# Mutating a minibinder against a Xanthomonas zinc finger protein

A phenylalanine sits on a strand of the target, in a site it shares with a valine, a tyrosine and several charged side chains. The target is a CHC2-type zinc finger domain-containing protein from Xanthomonas, possibly just one domain of it. All structures and binding effects here are model predictions, and experiments might show otherwise.

Target sequence: MGKKFSNEQLEILRSIPLTDALDQLGLYWKADRDYKPRGAKEGKRYFVSMDEKVFELQVTGMKWFDMQTKKGGGGAIDLVMYLYDVDFVAAVKKLLHLPKKGL

Starting binder: ENKKEAAKKMKNILKEIIKKTKDKKSIKLLEKLIELLIGLVEAIANPKASKDDVRRAKFRVETQLEYALKKGIISEKDFKKLIKLLNKV

Predicted structure:
Amino acid sequence: MGKKFSNEQLEILRSIPLTDALDQLGLYWKADRDYKPRGAKEGKRYFVSMDEKVFELQVTGMKWFDMQTKKGGGGAIDLVMYLYDVDFVAAVKKLLHLPKKGL
Amino acid sequence: ENKKEAAKKMKNILKEIIKKTKDKKSIKLLEKLIELLIGLVEAIANPKASKDDVRRAKFRVETQLEYALKKGIISEKDFKKLIKLLNKV
Repeated sequence: MGKKFSNEQLEILRSIPLTDALDQLGLYWKADRDYKPRGAKEGKRYFVSMDEKVFELQVTGMKWFDMQTKKGGGGAIDLVMYLYDVDFVAAVKKLLHLPKKGL
Repeated sequence: ENKKEAAKKMKNILKEIIKKTKDKKSIKLLEKLIELLIGLVEAIANPKASKDDVRRAKFRVETQLEYALKKGIISEKDFKKLIKLLNKV
């Protein structure tokens, strides 16, 4: 526990489904319902608006990949770091300070 | 034929909205939206672009129009007009 965040907090944040994280961040997103993956049968594509930018994300489980920049990562913390161009500590703070769902 | 005309009308509508917009963040979003529209027109004109390339470019424009409506940057009237034109592109 040499950092601001406990291992338990980080495990919780790493388990947040990616679309739930987007909702909690207040980001507009939609699924590309017409996308048919050719090499990955379980992949999905989402378009995410953040201010003036539109991201195209290929998502398989907790792994995500930006179709336009060819950068990817795993889990919500990495995604926040990427979308907001912030470091790990800032990304964790952003996720921890979000309003919690009622359950 | 009418694809270029629809895109030109959309660009003109967006430029008129920019003229009446004072918020800098809103102007930046609208300018980027024009860039996305130009990218769509370029994809349609490019013989090497795939059908998926064109479809994705159209979805990027649509996504940002929906976002602009949600943020109150464009009116519902302007949104409906822009979406109708986008469907013709």

Each mutant is made from, and compared with, the parent sequence, meaning the best binder so far. Mutated positions always belong to the binder.

1. What follows from L to I at position 29 and Y to F at position 67? On helix 2, L29 grazes target D51 and E52; on helix 3, Y67 rests against target Y28, S49 and D51. Predicted affinity is about unchanged, so the parent sequence stays. I29 meets target D51 and F67 keeps the ring's contacts, suggesting the hydroxyl is dispensable here, though binder K28 loses its salt bridge to target E52.

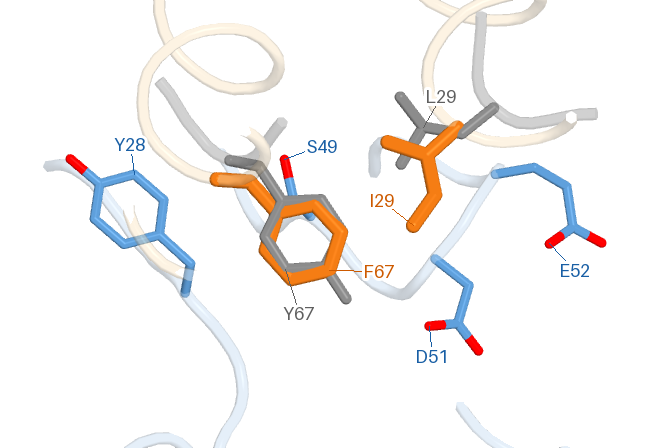
Y to F at position 67 and L to I at position 29, with old side chains gray, new ones orange, and target Y28, S49, D51 and E52 blue. These views use one predicted model apiece and draw its polar contacts as dashes; the text goes by what most predictions agree on, which may be fewer bonds.

2. On helix 3, F59 lies against target D32 and F47, while E66 hydrogen-bonds to target Y28 and pairs with K30. How do F to Y at position 59 and E to R at position 66 fare? They are predicted to be harmless, without gain, and are not kept. Y59 adds a hydrogen bond to target D34, while R66 puts positive charge beside target K30; the effects may cancel.

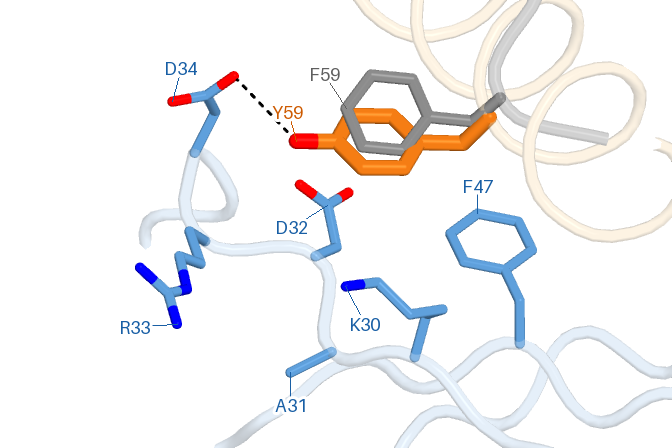
F to Y at position 59, near target D32, D34 and F47.

3. What if the same residues, with those same contacts, change by F to M at position 59 and E to D at position 66? This mutant far outperforms the parent sequence in silico and replaces it. M59 reaches target K30 as well as D32 and F47, D66 preserves the glutamate's interactions, and binder R60 gains contact with target V54. Flexible methionine may fit better than a ring, but either mutation could be responsible.

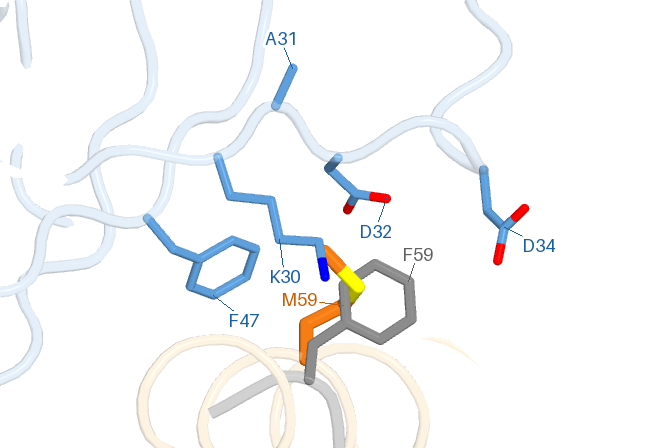
F to M at position 59, near target K30, D32 and F47.

4. Binder K25 has no steady partner, and L29 now touches target E52. What comes of K to E at position 25 and L to Q at position 29? The pair is predicted to be very damaging and is dropped. No reliable bound arrangement emerges, so repulsion from acidic target D51 and E52 is only a guess.

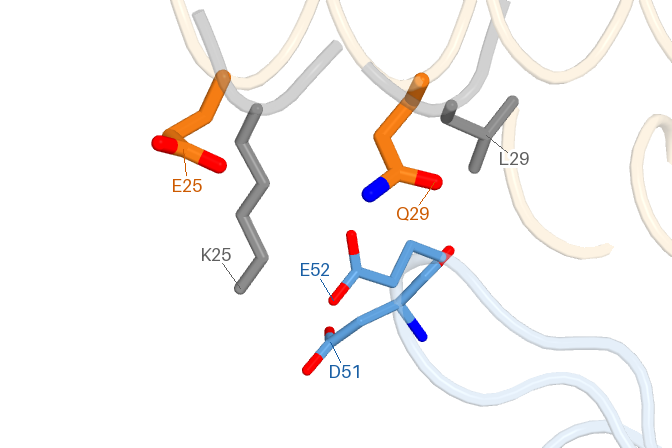
K to E at position 25 and L to Q at position 29, near target D51 and E52.

5. M59 contacts target K30, D32 and F47; R60 lies across target F47 and V54 and pairs with E56. What about M to W at position 59 and R to N at position 60? Predicted affinity is far lower, and the parent sequence stands. W59 keeps the same neighbors, while N60 loses target V54 and trades the salt bridge for a hydrogen bond. Tryptophan may be too bulky, although its effect is not isolated.

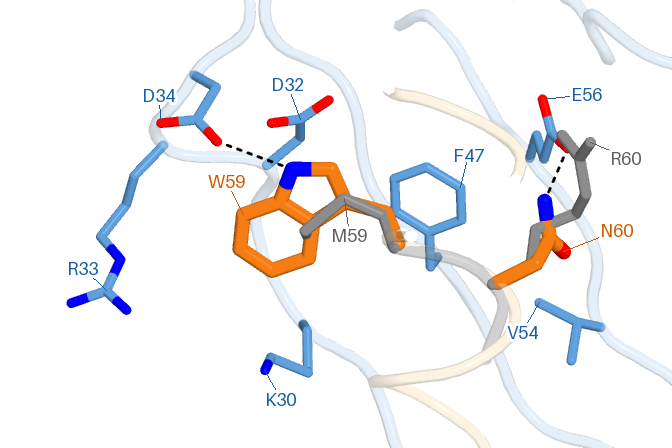
M to W at position 59 and R to N at position 60, near target K30, F47 and E56.

6. How does the binder take K to R at position 25 and R to A at position 55? K25 is unengaged, whereas R55 pairs with target D32, touches D34 and sits near positive R45. The combination is computed to be strongly unfavorable and is discarded. R25 gains a salt bridge to target D51, but A55 makes no lasting contact and binder L29 leaves target E52. Either loss might contribute.

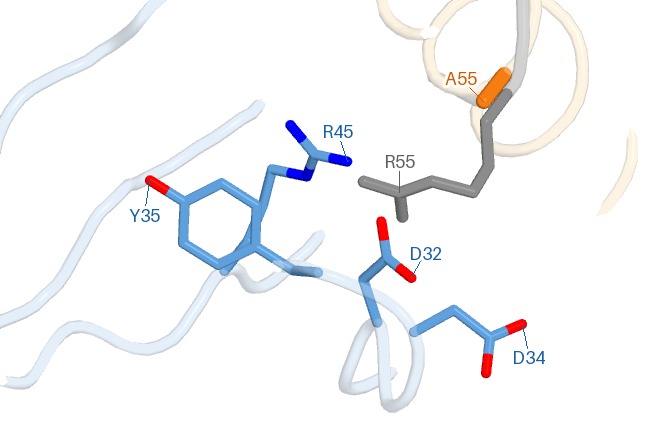
R to A at position 55, near target D32, D34 and R45.

7. Q64 hydrogen-bonds to target S49 and the backbone of D51 and E52, and touches V54. What happens with Q to F at position 64, alongside K to R at the unengaged position 25? The mutant underperforms badly in silico and is set aside. Its placement on the target is uncertain; plausibly, a large ring cannot stand in for a hydrogen-bonding amide.

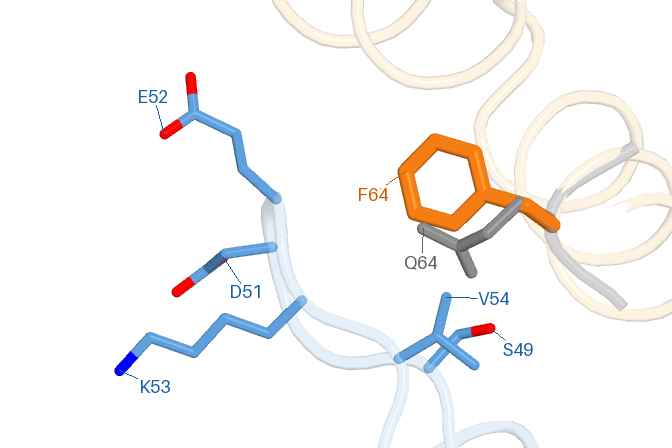
Q to F at position 64, near target S49, D51, E52 and V54.

8. And R to K at position 60 with Q to M at position 64, changing the partners of target E56 and S49 respectively? Predicted affinity is lower, so the parent sequence remains. K60 retains the salt bridge and adds a hydrogen bond to target Q68, but M64 merely touches target E52, from which binder K28 and L29 withdraw. Losing glutamine's hydrogen bonds is a likely cost.

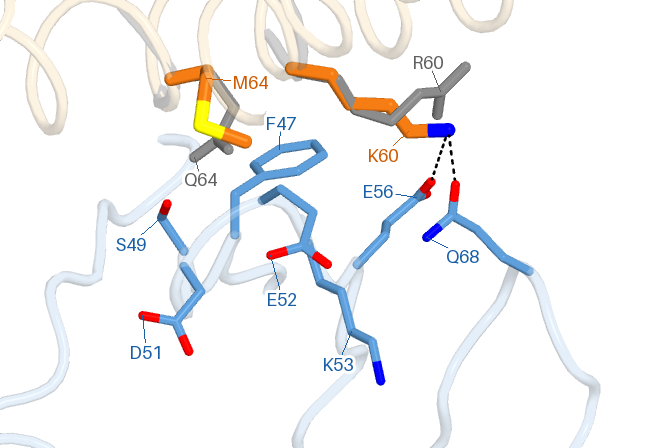
R to K at position 60 and Q to M at position 64, near target S49, E52, E56 and Q68.

9. T63 nestles among target Y28, F47 and V54, and K70 only brushes that tyrosine. What do T to W at position 63 and K to W at position 70 do? They are predicted to be very harmful and go no further. The complex cannot be modelled with confidence, perhaps because tryptophan overfills the threonine's space.

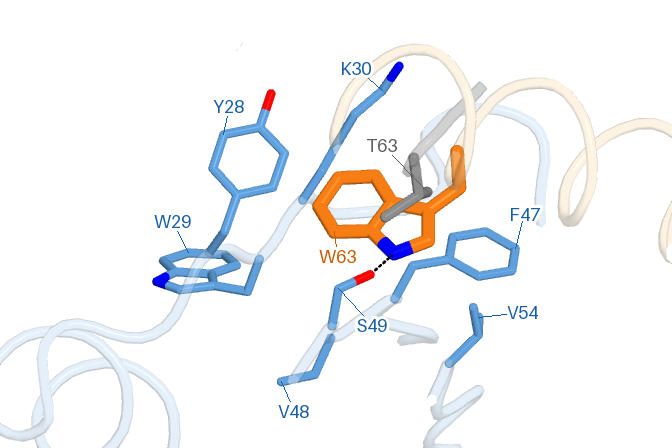
T to W at position 63, near target Y28, F47 and V54.

10. R55 pairs with target D32, while R56 leans on target R45 and forms a salt bridge with E56. Where do R to K at position 55 and R to Y at position 56 lead? Predicted affinity falls steeply, and neither is kept. There is no trustworthy structure to inspect, but removing the charge at position 56 is a plausible cause.

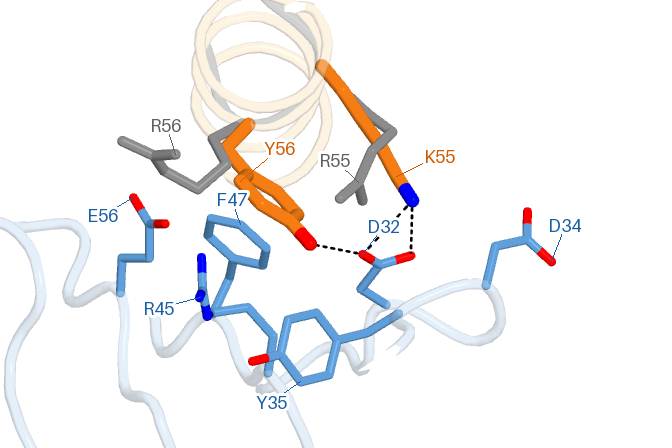
R to K at position 55 and R to Y at position 56, near target D32, R45 and E56.

11. Binder T63 and Y67 both press against target Y28. What results from T to D at position 63 and Y to S at position 67? This pair is computed to be highly unfavorable and is rejected. No convincing binding mode appears. Burying a charge near target F47 and removing an aromatic ring could both be costly.

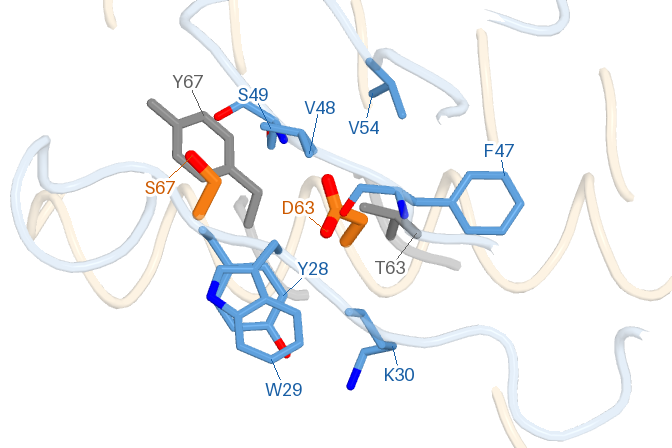
T to D at position 63 and Y to S at position 67, near target Y28, F47 and S49.

12. What of K to V at position 28 and R to N at position 60, where the old residues form salt bridges with target E52 and E56 respectively? The mutations are predicted to be tolerated, without displacing the parent sequence. V28 still touches target E52, and N60 target F47. Neither bridge seems essential, which points toward tryptophan as the trouble in mutant 5.

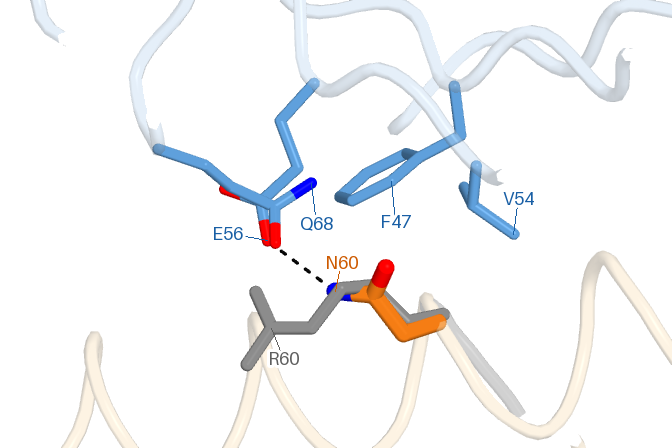
R to N at position 60, near target F47, V54 and E56.

13. On helix 3, binder D52 pairs with target R45, and binder E62 with target K30. How do D to E at position 52 and E to T at position 62 compare? The mutant underperforms in silico and is not retained. The longer acid keeps its bridge but approaches negative target D32, while T62 offers target K30 a hydrogen bond. Charge repulsion may contribute, as may lost packing by binder L29, R56 and Y67.

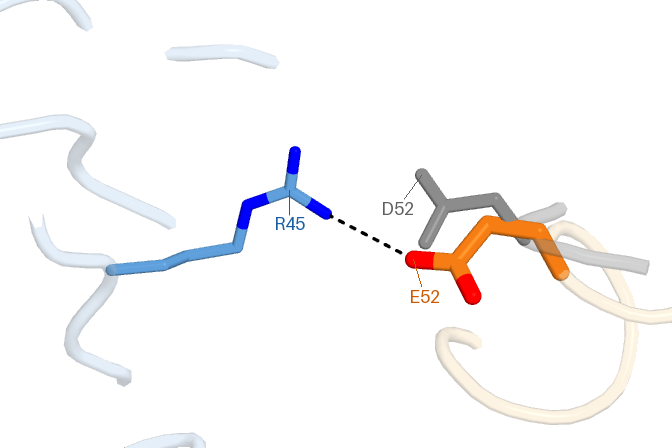
D to E at position 52, near target R45.

14. R55 lies near both negative D32 and positive R45 of the target, and K70 skims target Y28. What is the effect of R to Q at position 55 and K to Q at position 70? The pair is predicted to be advantageous, giving a new parent sequence. Both glutamines make only glancing contact, so the contacts explain little; relief of repulsion from target R45 is one possibility.

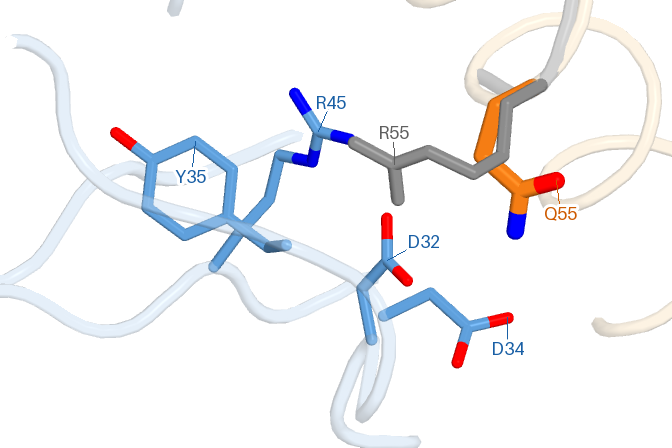
R to Q at position 55, near target D32, D34 and R45.

15. R60 bridges to target E56, and E62 to target K30. What do R to K at position 60 and E to H at position 62 bring? Predicted affinity is higher, and both enter the parent sequence. K60 keeps the arginine's contacts and hydrogen-bonds to target Q68, while H62 rests on target K30 without a salt bridge. Binder T63 also reaches K30, and binder Y67 gains a hydrogen bond to target D51. These additions may explain the gain, which belongs to the pair.

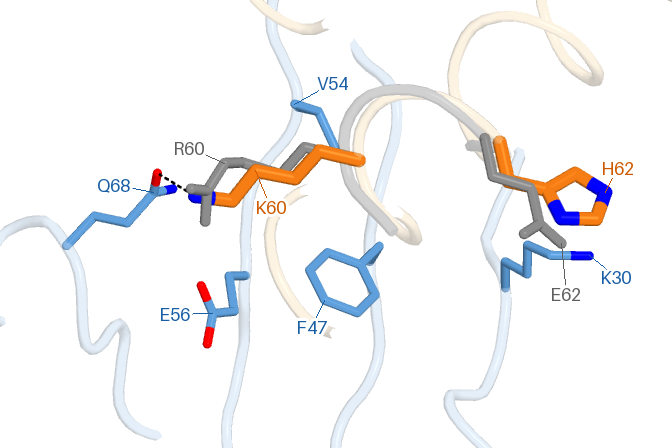
R to K at position 60 and E to H at position 62, near target K30, E56 and Q68.

16. L36, on helix 2, touches target V54, and T63 fits among target Y28, K30, F47 and V54. How do L to I at position 36 and T to N at position 63 turn out? They are predicted to be severely damaging and are left behind. I36 scarcely reaches V54, and N63 loses target K30 and V54 despite a new hydrogen bond to S49. Poorer nonpolar packing around the valine is a likely reason.

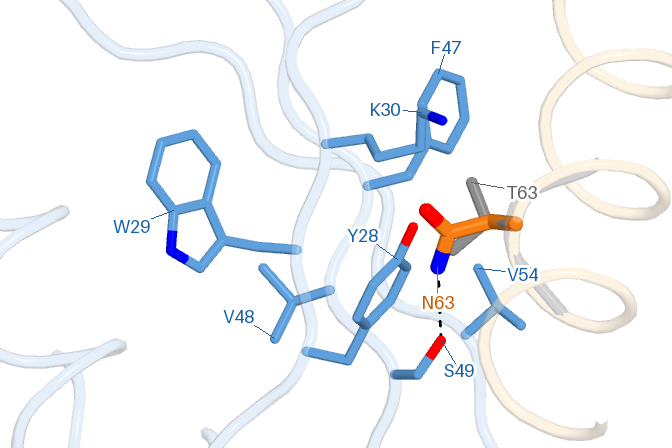
T to N at position 63, near target Y28, F47, S49 and V54.

The best design overall is mutant 15, with far higher predicted affinity than the start and a confidently modelled interface. It carries M59 and D66 from mutant 3, Q55 and Q70 from mutant 14, and its own K60 and H62. In its modelled complex, Q55 hydrogen-bonds to target D32 and Q70 rests on target Y28.

Final binder: ENKKEAAKKMKNILKEIIKKTKDKKSIKLLEKLIELLIGLVEAIANPKASKDDVQRAKMKVHTQLDYALQKGIISEKDFKKLIKLLNKV

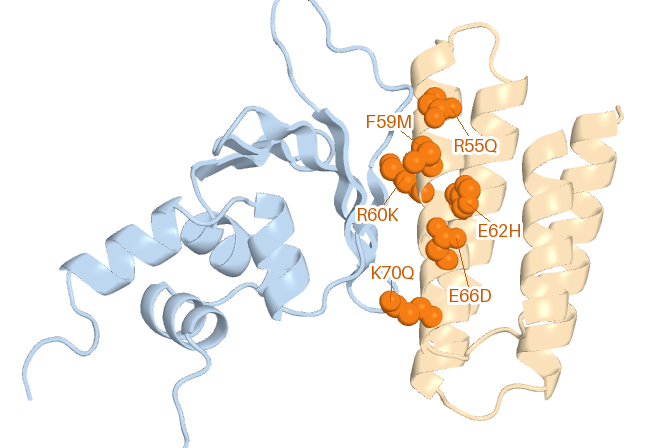
The final complex, with the target pale blue, the binder pale orange and side chains that differ from the start as orange spheres.

The predictions favor a binder that lays helix 3 across target Y28, F47 and V54, supported by L29 and L36 on helix 2. At the binder's center they favor flexible methionine at 59, compact threonine at 63, hydrogen-bonding glutamine at 64 and an aromatic ring at 67. Around these, the preferred design has short acids at 52 and 66 facing target R45 and K30, arginine at 56 and lysine at 60 facing target E56, histidine at 62, and neutral glutamines at 55 and 70.

Because mutations came in pairs, these individual preferences are inferences. The predictions argue against tryptophan at 59, bulky, charged or more polar replacements at 63, nonpolar residues at 64, and cutting 55 or 67 down to a small side chain. Close central packing appears to matter more than keeping every salt bridge.